# Shaping a nanobody against a bacterial DUF2314 protein

The starting design is a nanobody that meets its target, a bacterial DUF2314 domain-containing protein, mainly through CDR3, with CDR2 alongside.

Target: MEPIFRHIRKSDKEIDKAHRQCSDTINRFIEMVKIGGESTYMAKLSFRDPEKSEQEGMDHIFYLWLSDVLYHPDTNLLSGIFFEIPDGFEKWHQIGQRLGFDPEDVFDWMVIDKGHAKGAYTLRVSRERLATEQERKDFDLYIGVASYE

Starting nanobody: QVQLVESGGGSVQAGGSLRLSCAASGSTSSININGWFRQAPGKEREGVAALIRSGGITYYADSVKGRFTVSLDNAKNTVYLQMNSLKPEDTALYYCAAARFVNMDDPLNTPYRYWGQGTQVTVSA

Numbering runs sequentially along each chain, not by an antibody scheme. In CDR3, Val102 and Met104 pair backbone to backbone with target strand residues Gly100 and Arg98, while the binder's Phe101 lies against a hydrophobic patch. Binder Arg100 forms a salt bridge with target Asp105, and CDR2 rests on the target's Asp74 to Leu77 stretch.

All structures here are computed, so every effect on binding is a prediction rather than a measurement. Each step changes the nanobody and is compared with the reference, the best design so far.

## CDR2 and the target's Trp92 loop

Step 1. What happens with G55E and P111N?

Result: Predicted binding is weaker. Binder Gly55 and Pro111 only graze the target, whereas Glu55 hydrogen-bonds to target Asn76 and Asn111 to the backbone of target Trp92. Glu55 also brings a negative charge beside target Asp74, which may outweigh the new bonds.

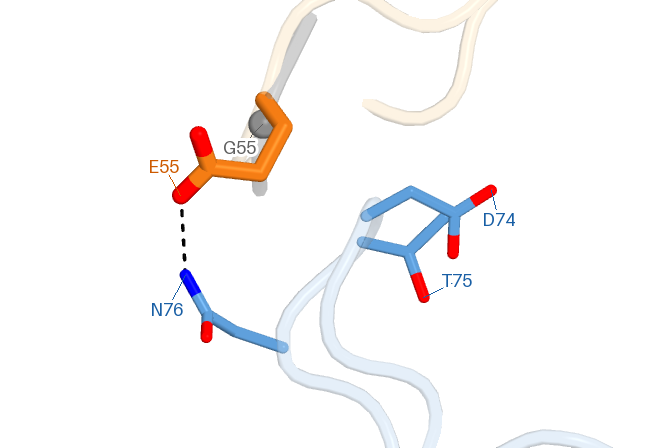
G55E beside target Asp74, Thr75 and Asn76, with the old side chain gray, the new one orange and target residues blue. The close-ups each come from a single predicted structure, whose polar contacts are dashed; the text goes by what most predictions agree on, which may be fewer bonds.

Step 2. What if P111N is paired with I57V?

Result: This design is more likely to bind, by the model, and becomes the reference. The smaller Val57 keeps isoleucine's contacts with target Asp74 and Thr75, and Asn111 again bonds to Trp92. Since both steps share P111N, the difference lies in sparing Gly55, trimming residue 57, or both.

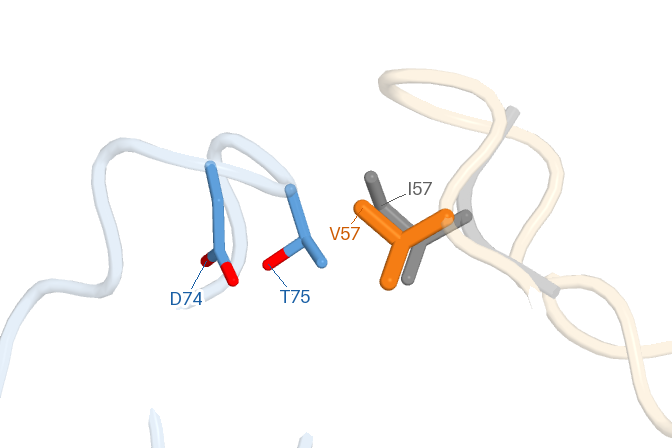
I57V beside target Asp74 and Thr75.

## The CDR3 strand and neighbouring CDR2

Step 3. How do M104Y and D105Y fare?

Result: Predicted binding is far weaker, and the nanobody cannot be placed reliably. In the reference, Met104 lies against target His72, Arg98 and Gly100, and binder Asp105 hydrogen-bonds to the Arg98 backbone. Two bulky rings may not fit along this strand.

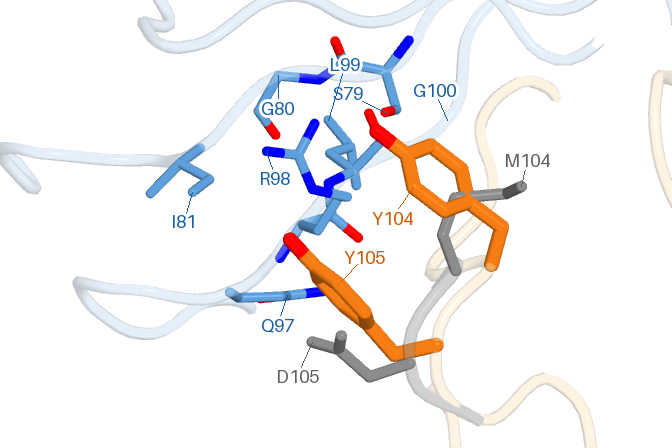
M104Y and D105Y laid onto the earlier pose, near target Ser79 and Gln97 to Gly100.

Step 4. What do V57P and D105W do?

Result: The design is much less likely to bind, by the model, and its position is uncertain. Proline could distort CDR2 where Val57 meets target Asp74 and Thr75, while tryptophan removes the carboxylate that bonds to target Arg98. Either could be responsible.

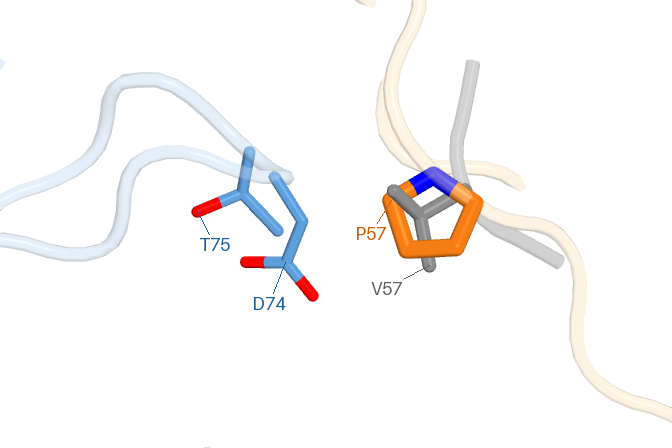
V57P beside target Asp74 and Thr75.

Step 5. What follows from G55Y and N103R?

Result: Predicted binding weakens greatly. Both original residues hardly reach the target; now Tyr55 contacts target Asn76 and Arg103 contacts target Gln97, but the nanobody shifts. The larger side chains may gain these contacts by displacing it.

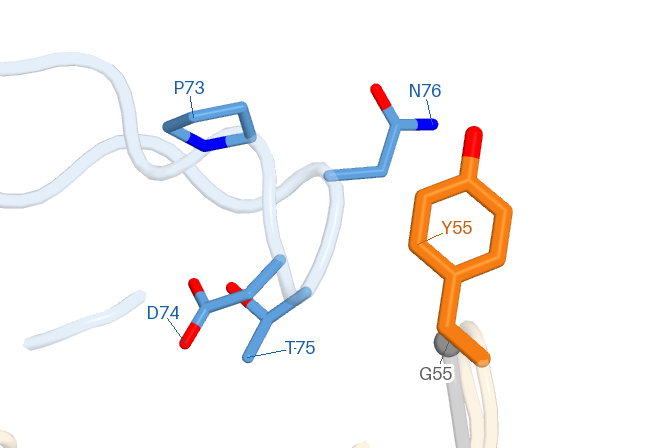
G55Y beside target Pro73 to Asn76.

Step 6. How does the interface respond to N103Q and D105P?

Result: Binding is predicted to be much weaker. Gln103 gains a hydrogen bond to target Gln97, and binder Arg113 now touches target Trp92. Pro105, however, makes no lasting contact, so the lost aspartate bond to the target's Arg98 backbone is a plausible cost.

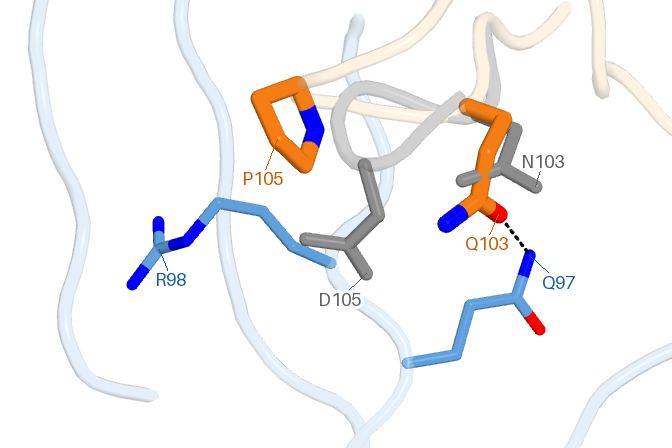
N103Q and D105P beside target Gln97 and Arg98.

## The hydrophobic contacts of CDR3 and CDR2

Step 7. What comes of F101Y with D105G?

Result: The model finds this design far less likely to bind and settles on no clear placement. The binder's Phe101 sits against target Leu45, Phe47, Leu99 and Phe101, where tyrosine would introduce a polar hydroxyl. Glycine also removes the side chain that bonds to target Arg98, so the phenylalanine change cannot be judged alone.

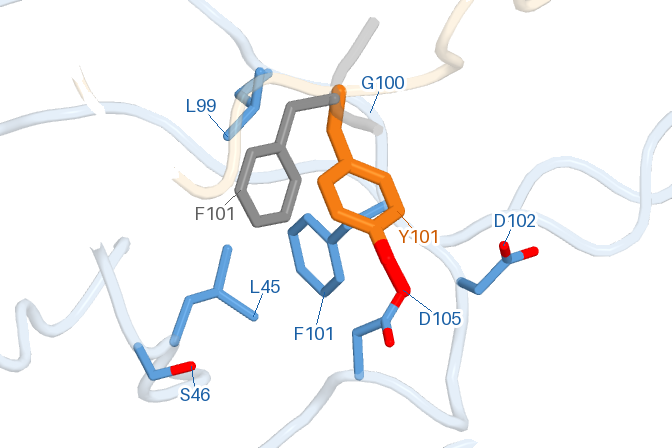
F101Y among target Leu45, Leu99, Phe101 and their neighbours.

Step 8. Where do I52N and V57H lead?

Result: Predicted binding is far weaker, with no dependable arrangement of the complex. Binder Ile52 and Val57 present compact, nonpolar surfaces to target Thr75, and Val57 also meets Asp74. Polar replacements probably fit this loop less well.

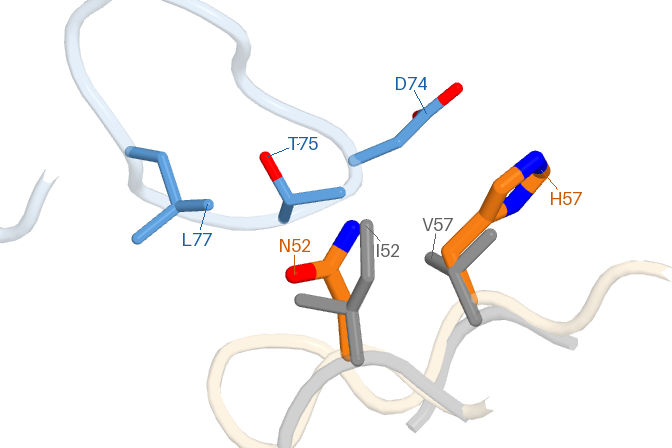
I52N and V57H near target Asp74, Thr75 and Leu77.

Step 9. What is the effect of G55N and F101W?

Result: This variant is much less likely to bind, by the model, which cannot position it with confidence. Tryptophan may be too large for the patch around target Leu45 and Leu99. Asparagine could also disturb the CDR2 turn, where glycine allows unusual backbone angles.

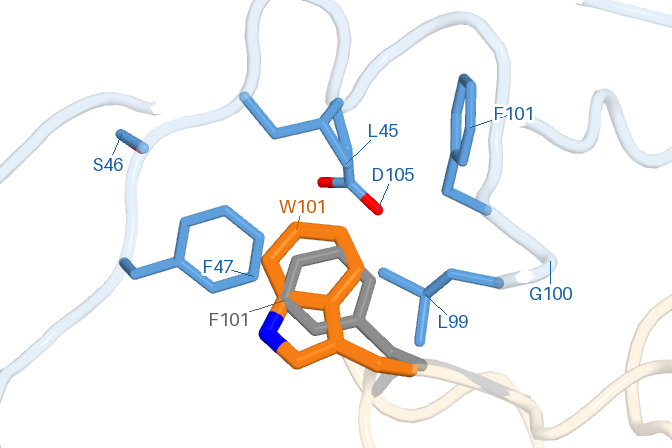
F101W among target Leu45, Phe47, Leu99 and Phe101.

Step 10. What about F101S and N103E?

Result: Predicted binding becomes much weaker, and the placement is unresolved. Serine cannot cover the hydrophobic patch as phenylalanine does, a likely loss. Glu103 adds charge near target Gln97 and Arg98, with no separable effect.

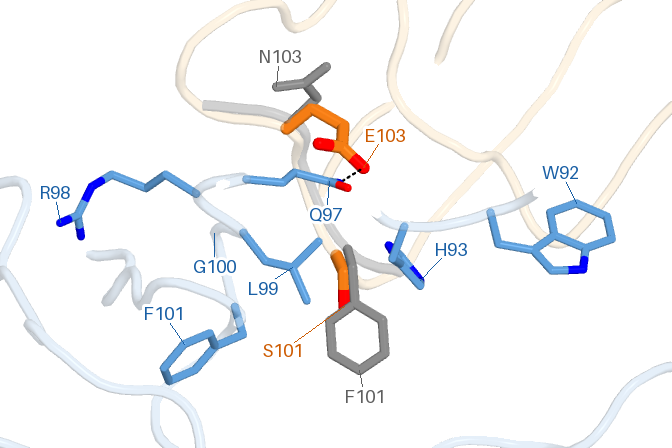
F101S and N103E near target Trp92, His93 and Gln97 to Phe101.

## The CDR3 strand and the flank facing Trp92

Step 11. How do V102L and N111L compare with the reference?

Result: Predicted binding is weaker. Leu102 keeps the backbone bond to target Gly100 and reaches target Leu77, while binder Met104 adds contact with target Ser79. Leu111 trades the hydrogen bond to target Trp92 for nonpolar contact. These contacts do not clearly explain the decline.

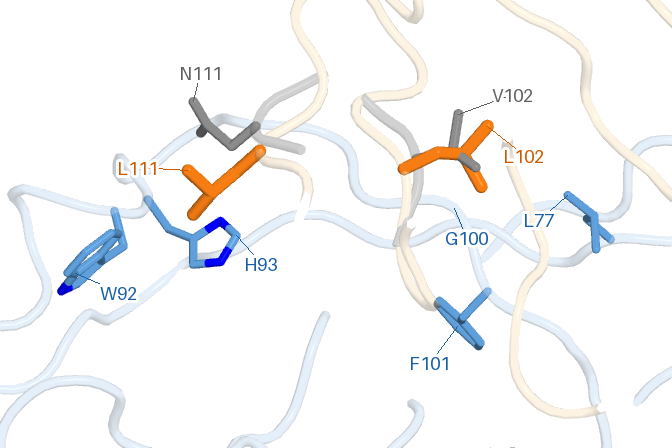
V102L and N111L near target Leu77, Trp92, His93 and Gly100.

Step 12. What do M104I and N111P bring?

Result: The design is less likely to bind, by the model. Ile104 touches the same target residues as methionine but loses the backbone bond to Arg98, perhaps because its branched shape alters the strand. Pro111 gives up the bond to target Trp92 and only brushes His93.

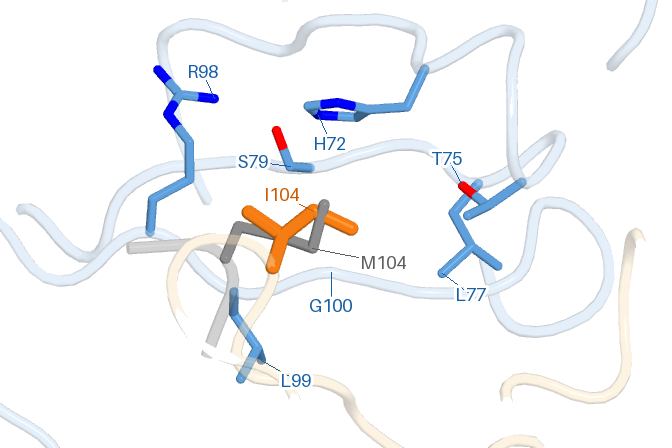
M104I near target His72 and Arg98 to Gly100.

Step 13. How does the design fare with N111V and Y112F?

Result: Predicted binding is stronger, and both changes enter the reference. Val111 exchanges the hydrogen bond for contact with target Trp92 and His93, whose rings may suit a compact nonpolar neighbour. Neither Tyr112 nor Phe112 holds a steady target contact, though an indirect effect on CDR3 is possible.

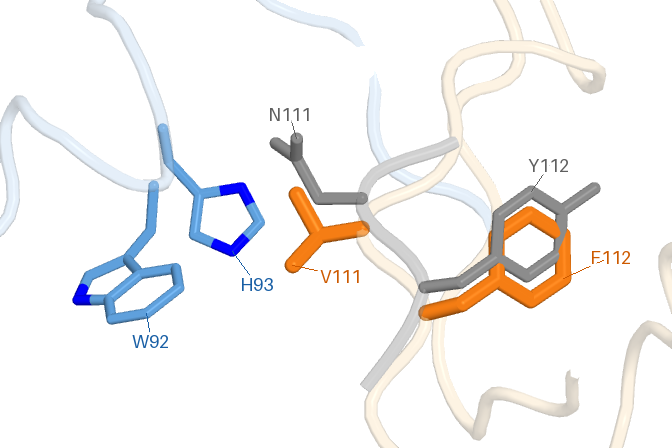
N111V and Y112F near target Trp92 and His93.

Step 14. What happens with I52L and V102S?

Result: By the model, the nanobody is far less likely to bind and has no trustworthy placement. Serine removes the nonpolar branch that Val102 sets against target Gly100, and it favors strands less. Leucine reshapes the side chain facing target Thr75 and Leu77.

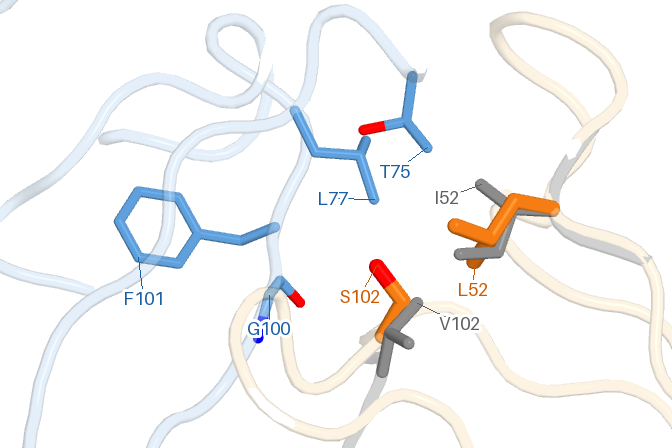
I52L and V102S laid onto the earlier pose, near target Thr75, Leu77 and Gly100.

## The target's acidic patch and the Thr75 loop

Step 15. What do N32K and R113D do?

Result: The design is more likely to bind, by the model, and becomes the reference. In CDR1, Asn32 hydrogen-bonds to target Asp105; Lys32 instead forms salt bridges with target Glu104 and Asp105 and touches Asp102. Asp113 gives up arginine's contact with target Pro50 but removes a positive charge that starts out near target Arg48. Better charge matching at either site could explain the gain.

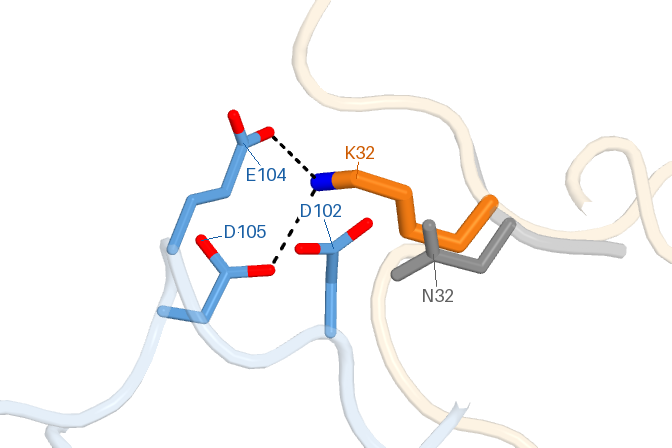
N32K beside target Asp102, Glu104 and Asp105.

Step 16. What if I52L is combined with V102T?

Result: Predicted binding is much weaker. Leu52 still meets target Thr75 and Leu77, and Thr102 keeps the backbone bond to target Gly100 but loses valine's snug contact there. Binder Val57 leaves target Asp74, and binder Arg100 loses its salt bridge. As in step 14, either the leucine or the polar residue at 102 could be the cause.

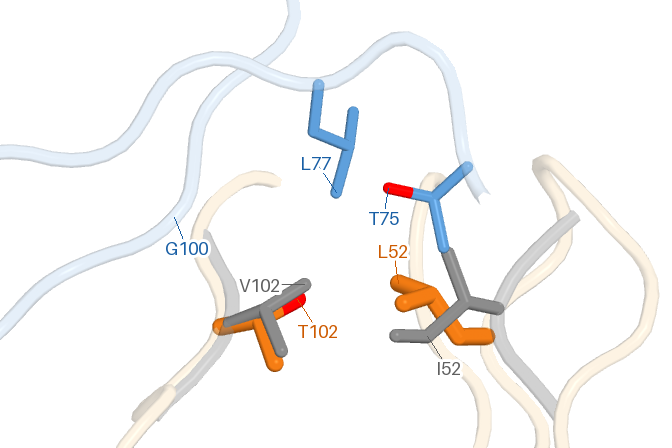
I52L and V102T near target Thr75, Leu77 and Gly100.

Step 17. What follows from S54L and G55W?

Result: The variant is far less likely to bind, by the model. Leu54 touches target Asn76 but forfeits serine's hydrogen bond to the Thr75 backbone, and Trp55 spreads over target Asp74 to Asn76. The nanobody shifts, loosening binder Ile52 and Val57 and breaking the Arg100 salt bridge, which suggests crowding.

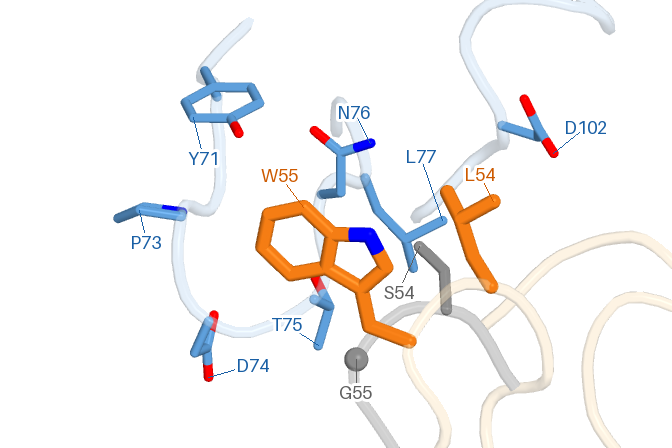
S54L and G55W near target Tyr71, Pro73 to Leu77 and Asp102.

## The whole interface

The best design comes from step 15 and carries N32K, I57V, P111V, Y112F and R113D. Its predicted binding is far stronger than the starting design's, and its interface is modelled with confidence.

Final nanobody: QVQLVESGGGSVQAGGSLRLSCAASGSTSSIKINGWFRQAPGKEREGVAALIRSGGVTYYADSVKGRFTVSLDNAKNTVYLQMNSLKPEDTALYYCAAARFVNMDDPLNTVFDYWGQGTQVTVSA

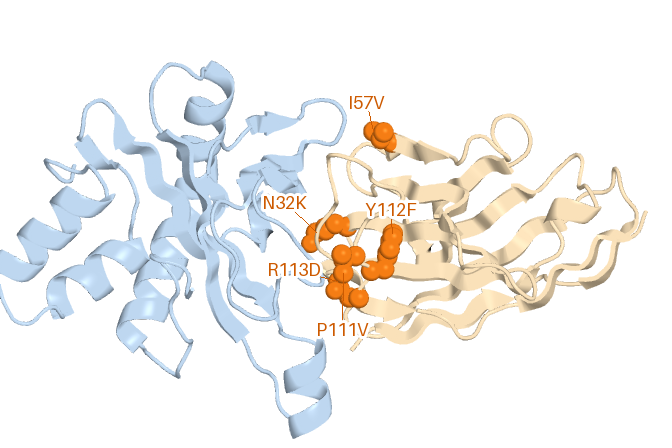
The final complex, with the target pale blue, the binder pale orange and side chains that differ from the start as orange spheres.

What does this target want from a binder? The changes come in pairs, so individual preferences are inferences. The predictions favor an intact CDR3 core: Phe101 on the hydrophobic patch, nonpolar Val102 and flexible Met104 paired with the target strand, and Asp105 bonded to the target's Arg98 backbone. They favor positive binder residues, Lys32 and Arg100, facing the target's acidic patch, and compact Val111 beside target Trp92 and His93. In CDR2, they favor nonpolar Ile52 and Val57, with Ser54 bonding to target Thr75 and a glycine at 55.

The predictions argue against adding bulk at binder positions 54 and 55, putting polar residues at 52 or 102, and replacing Phe101, Asn103, Met104 or Asp105. Extra contacts are a poor trade when they accompany a shifted nanobody or lost bonds to the target's backbone.